The target is a bacterial VapC family toxin, the toxic partner of a type II toxin-antitoxin system. Its site is a largely helical surface where nonpolar side chains lie among charged and polar ones, and the binder is a 66-residue minibinder. All structures and binding outcomes described here are computed, and none has been measured in an experiment.

Target sequence: MTNRLFIDTGFALSLAFASNIHYAKAVELEQEILRQQARLVTTHAVLTEIGNALSREKYRAAAARLLQGFENNPMVEIVPVTSDLYAKAFVLYRQRPDKCWGMTDCISFVVMHEQSITEALAHDIDFEQAGFTALLR

Starting binder sequence: MARKYSKEEVRRFRAAFSPEQREVVDNFLRLQRALAEIRGEDGFDEEEVLERIVRLFREKGWIPPE

This is the structural model for those sequences.
Amino acid sequence: MTNRLFIDTGFALSLAFASNIHYAKAVELEQEILRQQARLVTTHAVLTEIGNALSREKYRAAAARLLQGFENNPMVEIVPVTSDLYAKAFVLYRQRPDKCWGMTDCISFVVMHEQSITEALAHDIDFEQAGFTALLR
Amino acid sequence: MARKYSKEEVRRFRAAFSPEQREVVDNFLRLQRALAEIRGEDGFDEEEVLERIVRLFREKGWIPPE
């Protein structure tokens, strides 16, 4: 595991539900991140997806604290989705009609490429298809 | 209910880390509390989790032994 990792939505959601098939592995990765003091990178597009997934009333207060925890953590860089970043992601989205990559994934791939990040805290095959390592697989 | 750790023991746990490490551990604890609440878990014990992190770091040599 390298010392800079990308956080995908699936990682956060795997930790949010103990019944999730990836829960045990996500917990192991969390401990490894702490052990290595790894730097984490994500985007506001990913945080938006987490917020939407945990939008029900019973999760609302805890989800807000979770999102604030990412925003306030100096070990986590949150990349804003600027017009320039979106445009770059949209080029990738258009160029790969053969893939089922959503816009959030395309934004993630652009950030990972530009920051030379090769490993993602993710279980989605899209990351492997894009040439990255998905650590929850 | 009796406390598992004294306030002095908790201070010593926190003092085992560098200032930079303390920020990382404190943010980790905040995230763990939020996740436990989402999972519907009662009784999240930050002091117990902190003690386990201190023990782990000492076993790995990342901070000095006691």
């Amino acid at each position: 595991m390298t010392n800079r990792l990308f956080i995908d939505t699936g990682f956060a959601l795997s930790l949010a539900f103990a019944s999730n098939i990836h829960y045990a592995k996500a917990v192991e990765l969390e401990q490894e991140i702490l052990r290595q003091q790894a730097r984490l990178v994500t985007t506001h597009a990913v945080l938006t997806e987490i917020g939407n997934a945990l939008s029900r009333e019973k999760y609302r207060a805890a989800a807000a604290r979770l999102l604030q925890g990412f925003e306030n953590n100096p070990m986590v860089e949150i990349v804003p989705v600027t017009s320039d970043l979106y445009a770059k992601a949209f080029v990738l989205y258009r160029q790969r009609p053969d893939k089922c990559w959503g816009m959030t994934d395309c934004i993630s791939f652009v950030v990972m490429h530009e920051q030379s990040i090769t490993e993602a805290l993710a279980h989605d095959i899209d990351f492997e298809q894009a040439g990255f390592t998905a650590l929850l697989r | 209910m009796a406390r598992k750790y004294s306030k002095e023991e908790v201070r010593r746990f926190r003092a085992a880390f560098s200032p930079e490490q303390r920020e990382v551990v404190d943010n980790f604890l905040r995230l763990q509390r939020a996740l436990a609440e989402i999972r519907g878990e009662d009784g999240f014990d930050e002091e117990e989790v902190l003690e386990r992190i201190v023990r782990l770091f000492r076993e790995k040599g990342w901070i000095p032994p006691e």

The binder's second helix supplies most of the starting interface. Its Leu35 and Ile38 rest on a nonpolar patch that includes target Leu15, Ala16, Leu54 and Leu66, while its Gln32, Glu37 and Arg39 make polar contacts. The third helix lies against target Leu34 and Arg35. Each round alters the best design so far and is compared with it.

The first round, V24A/Q32V/E37M/F57W, is predicted to be severely damaging. Beforehand, binder Val24 touches target Met75, Gln32 hydrogen-bonds to target Glu30, Glu37 forms a salt bridge with target Arg65, and Phe57 lies against target Leu34 and Arg35. The variant cannot be placed reliably on the target. Valine and methionine cannot reproduce those polar interactions, but the effects of the four substitutions cannot be separated.

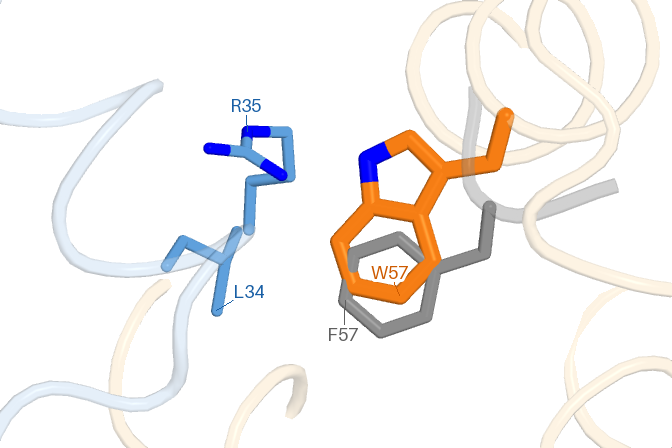
F57W is shown beside target Leu34 and Arg35, with the old side chain gray, the new one orange and target residues blue. In every panel, a dashed line is a polar contact in that particular model; some don't hold up in repeat predictions, and the text doesn't count them.

Q32M alone is expected to reduce affinity sharply. Methionine is close to glutamine in size but has no amide to donate a hydrogen bond to target Glu30, and no dependable binding arrangement emerges. This suggests that the position needs a polar partner for the carboxylate, and the starting design stays in place.

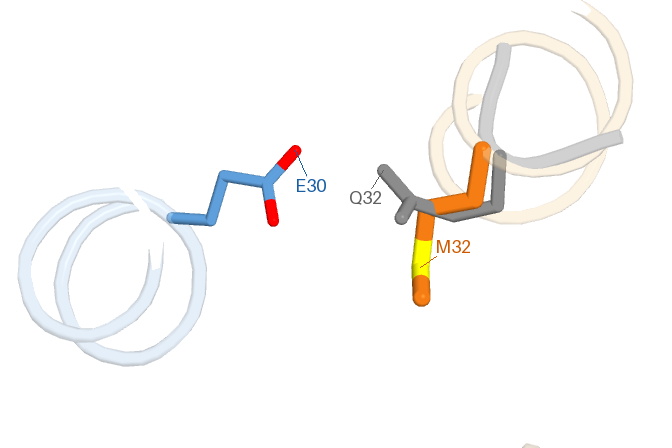
Q32M is shown with target Glu30.

N27H is predicted to be helpful and is carried forward. In the second helix, binder Asn27 rests only on target Asn73. Histidine lies against target Asn72, Asn73 and Pro74 and hydrogen-bonds to the backbone of Asn72, while binder Leu31 gains contact with target Phe70. The imidazole ring probably suits this spot because it offers both a flat packing surface and a polar group.

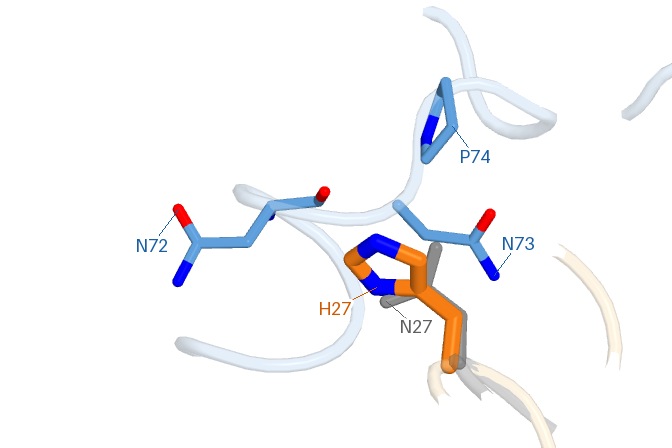
N27H is shown with target Asn72, Asn73 and Pro74.

In round four, K60A is expected to reduce affinity, so the lysine stays. Both lysine and alanine at this third-helix position touch target Arg35. The losses lie elsewhere: binder Glu23 leaves target Pro74, and binder Leu31 leaves target Phe70. A small shift of the whole binder may be responsible.

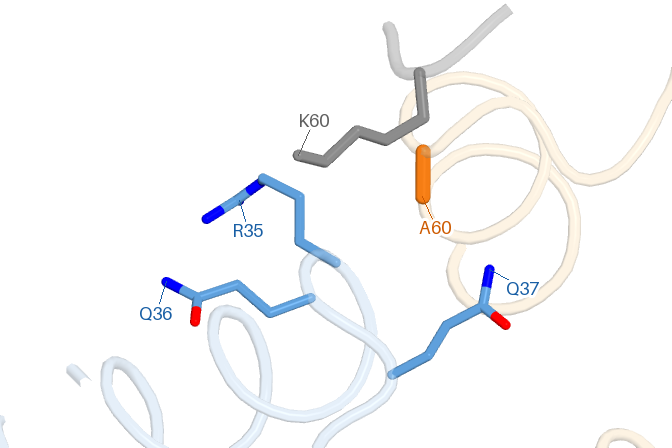
K60A is shown near target Arg35, Gln36 and Gln37.

The pair I38Y/F57H is predicted to be very harmful. Binder Ile38 sits among target Ala16, Phe17, Leu54, Tyr59, Ala62 and Leu66, and Phe57 covers target Leu34. After substitution, the binder's position becomes uncertain. Tyrosine may be too bulky for the pocket, and histidine is a more polar neighbor for leucine, so either could contribute.

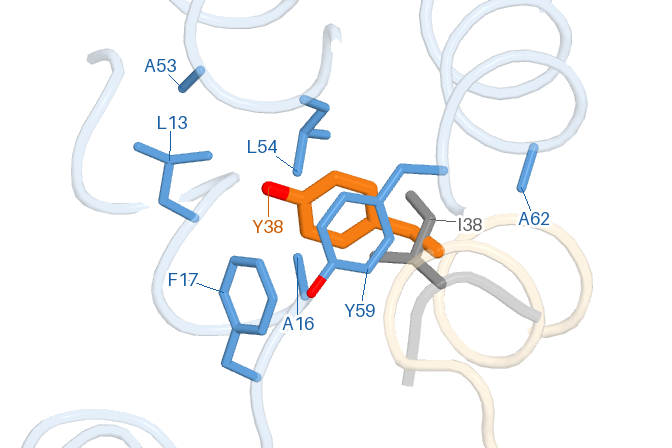
I38Y, overlaid on the earlier design's pose, is shown among target residues including Ala16, Phe17, Leu54, Tyr59 and Ala62.

A large loss of affinity is also expected from V24A/F28K/E37N/I38Y, which yields no trustworthy model of the complex. Besides putting tyrosine in the same pocket, it shortens the side chain touching target Met75 and removes the charge paired with target Arg65. It also replaces binder Phe28, which lies on target Glu30 and Leu34, with a flexible, charged lysine. The N27H design remains the best so far.

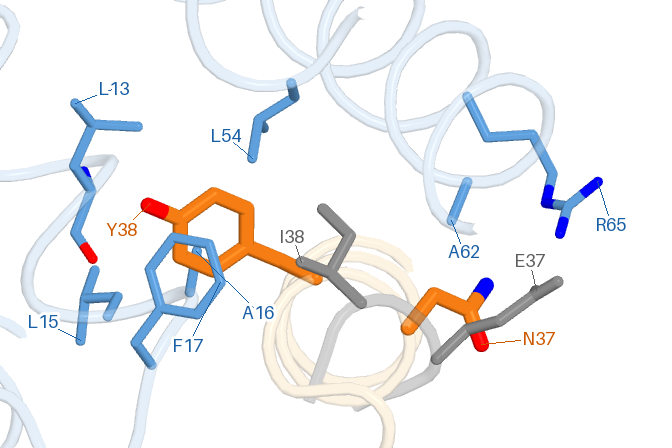
I38Y and E37N, overlaid on the earlier design's pose, are shown with target residues including Ala16, Leu54, Ala62 and Arg65.

Round seven, D42E/L56I, is predicted to be advantageous, and both substitutions are kept. Binder position 42 is in a loop and has no lasting target contact with either acid. In the third helix, Leu56 touches only target Gln31 at this stage, whereas isoleucine also meets target Leu34 and Arg35. Its different branching may fit this surface better, although L56I is not tested alone.

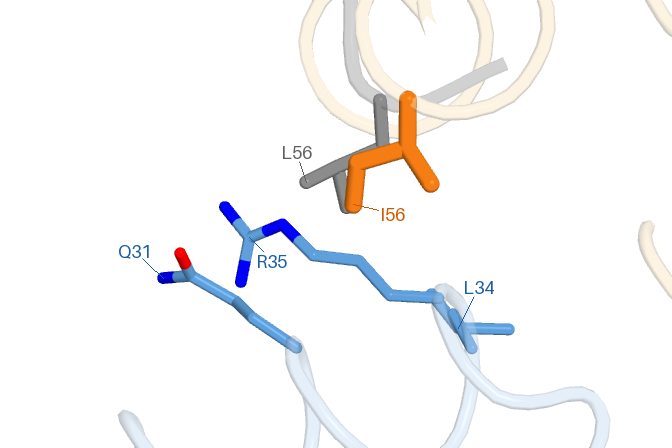
L56I is shown against target Gln31, Leu34 and Arg35.

R52N is predicted to be harmful and is dropped. Binder Arg52, in the third helix, only grazes target Gln31, and the shorter asparagine makes no persistent contact. Binder Ile56 loses its own contact with that glutamine, so the long arginine may help to seat this helix.

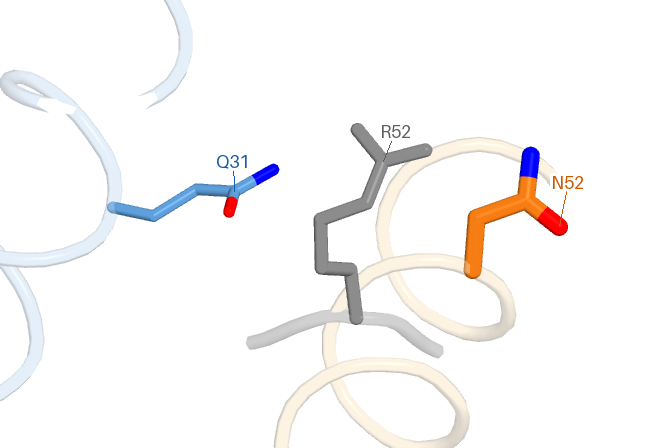
R52N is shown near target Gln31.

With I53M/K60R, affinity is again expected to fall. Binder Met53 lies more fully on target Leu34 than isoleucine does, and binder Phe57 regains contact there. However, Arg60 loses the lysine's contact with target Arg35, binder Ile56 leaves target Gln31 and Leu34, and binder Leu31 leaves target Phe70. The local gain seems to cost packing elsewhere, and neither substitution is retained.

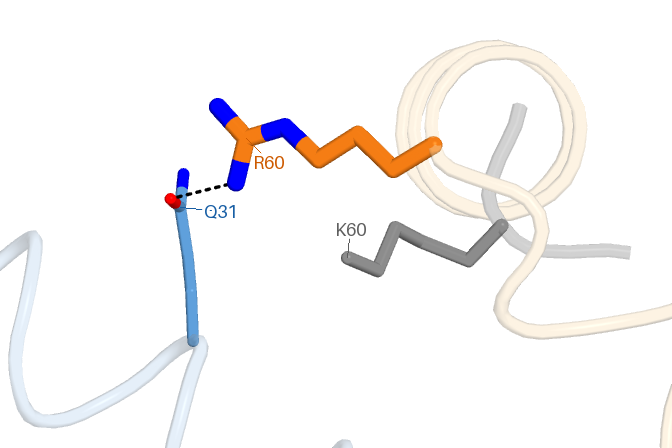
K60R is shown with target Gln31, with the old binder overlaid on the new pose.

E41D/I53V is expected to enhance affinity and joins the best design so far. The binder's loop position 41 stays clear of the target, and Val53 brushes target Leu34 as lightly as isoleucine does. Binder Arg39 recovers a contact with target Phe17, but the contacts at the substituted positions do not explain the gain.

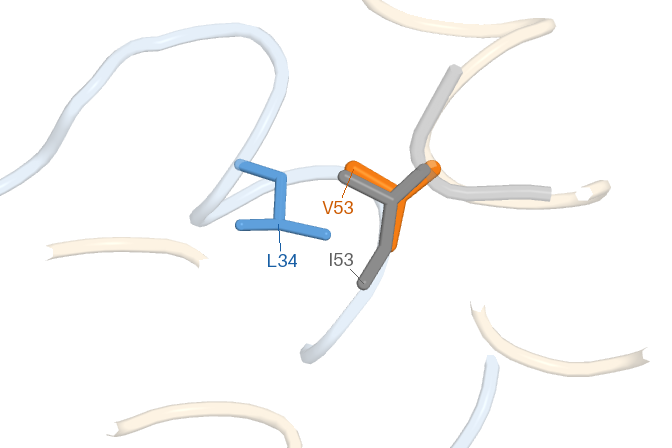
I53V is shown beside target Leu34.

Round eleven, A2S/K4R/A16L/E47S, is predicted to be helpful, and all four substitutions are carried forward. Binder positions 2 and 4 lie in the opening loop, 16 in the first helix and 47 in the third. None has sustained contact with the target before or after. An effect on the binder's own fold is possible, but the interface offers no explanation.

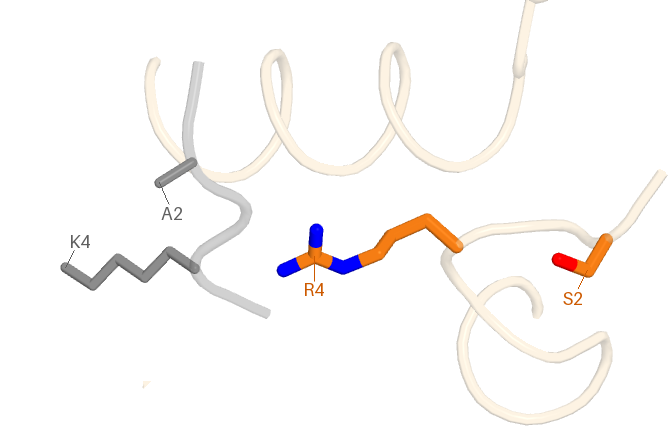
A2S and K4R are shown with the old binder overlaid on the new pose and no target residue near enough to draw.

L31S/A34W/L35R/R52S is predicted to be highly damaging, and the best design so far stands. In that design, binder Leu31 covers target Gly69 and Phe70, Ala34 fits against target Arg65 and Leu66, Leu35 meets target Leu15, Ala16 and Leu66, and Arg52 skims target Gln31. The variant has no reliable placement. Lost nonpolar surface, crowding by tryptophan and a charge in the nonpolar patch are all plausible causes.

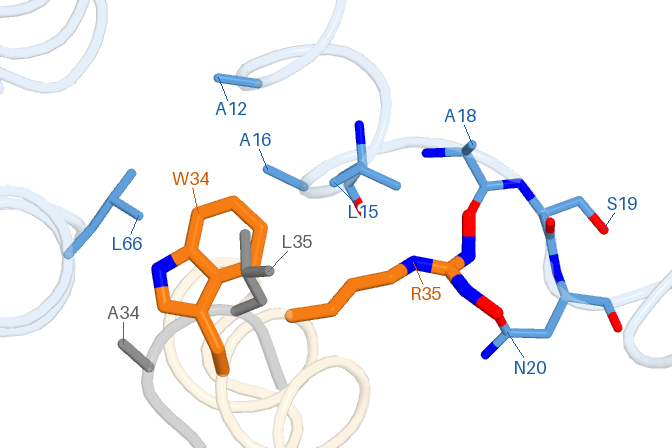
L35R and A34W are shown with target residues including Ala12, Leu15, Ala16 and Leu66.

On its own, L35A is expected to reduce affinity greatly, and it is discarded. Binder Leu35 spans target Leu15, Ala16 and Leu66, and with alanine the complex can no longer be modelled with confidence. A methyl group presumably leaves this space unfilled, so nonpolar character appears insufficient without adequate size.

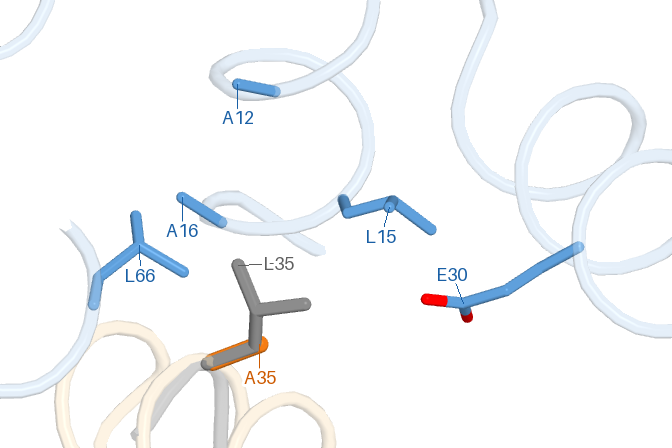
L35A is shown with target Ala12, Leu15, Ala16, Glu30 and Leu66.

E23A is predicted to be harmless, though it brings no clear gain and is not adopted. Binder Glu23, in the second helix, touches target Pro74, and alanine gives up that contact. This peripheral interaction seems to contribute little.

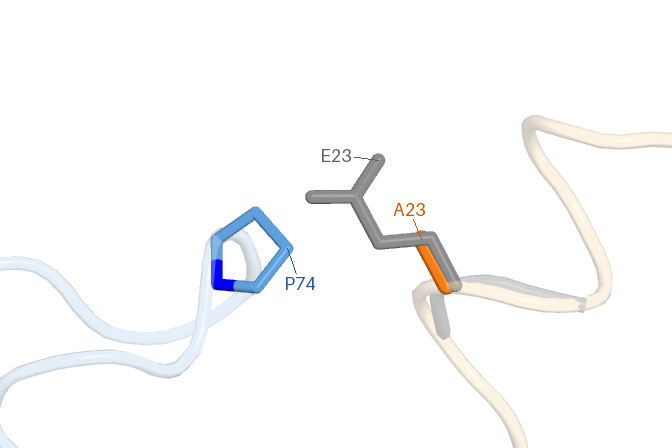
E23A is shown near target Pro74.

Round fifteen, E23Q/F28Y/E37I/I38L, is predicted to be severely harmful and is set aside, with no convincing bound arrangement. Binder position 23 lies by target Pro74, and tyrosine adds a hydroxyl to the ring resting on target Leu34. Isoleucine cannot keep the salt bridge to target Arg65, and leucine alters the branching in the pocket bounded by target Leu54 and Tyr59. The lost salt bridge is a reasonable suspect, but its effect is not isolated.

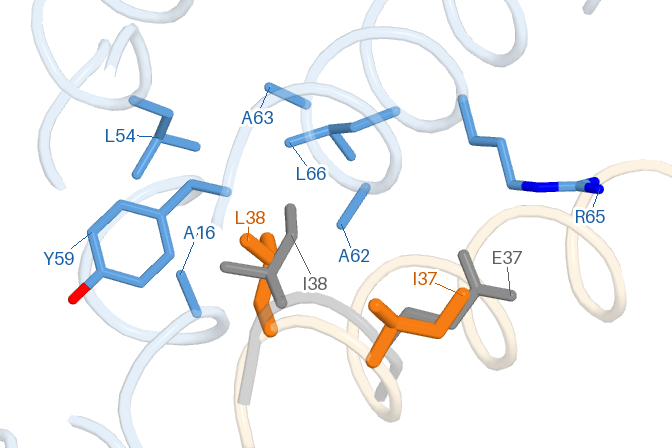
I38L and E37I are shown with target residues including Leu54, Tyr59, Ala62, Arg65 and Leu66.

In round sixteen, K60A is expected to enhance affinity and is kept. Binder Lys60 now makes only glancing contact with target Arg35, whereas alanine settles against it. Binder Trp62 exchanges its packing on that arginine for a hydrogen bond to its backbone. The same substitution is predicted to be harmful in round four, so its value probably depends on intervening changes, such as those in the third helix.

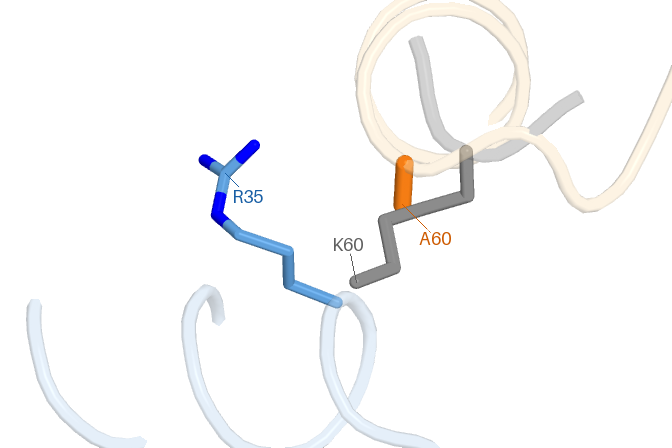
K60A is shown beside target Arg35.

The best design overall carries A2S/K4R/A16L/N27H/E41D/D42E/E47S/I53V/L56I/K60A. It is predicted to bind far better than the starting design, and its interface is modelled with confidence.

Final binder sequence: MSRRYSKEEVRRFRALFSPEQREVVDHFLRLQRALAEIRGDEGFDESEVLERVVRIFREAGWIPPE

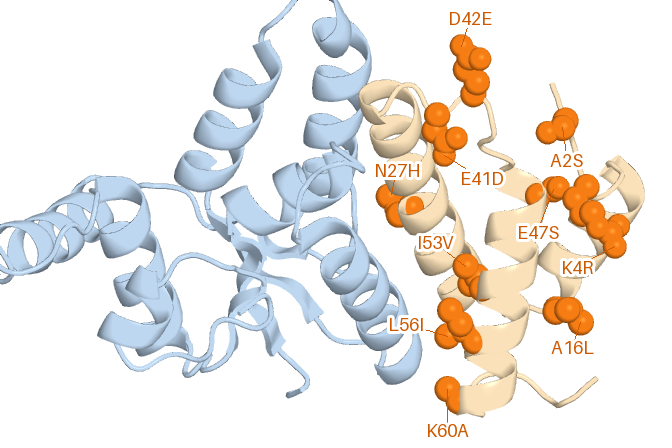
The final complex is shown with the target pale blue, the binder pale orange and side chains that differ from the start as orange spheres.

The predictions favor a binder whose second helix fills the target's nonpolar patch and satisfies the polar groups around it. Single substitutions most clearly support a leucine-sized nonpolar side chain at binder position 35, a hydrogen-bond donor such as glutamine at 32 for target Glu30, and histidine at 27 for the target's Asn72 to Pro74 segment. Binder Phe28, Leu31, Ala34, Glu37 and Ile38 also appear worth keeping, although they are changed only in combinations. Binder Arg39, which hydrogen-bonds to the backbone of target Leu15, is never varied.

Along the third helix, the predictions favor Val53, Ile56 and Phe57 facing target Leu34, a long Arg52 near target Gln31, and Ala60 against target Arg35 only in this later setting. Binder position 23 can give up its contact at little predicted cost. The changes to avoid are shrinking binder Leu35, making Gln32 nonpolar, and combinations that remove the salt bridge to target Arg65 or push bulk or charge into the nonpolar patch.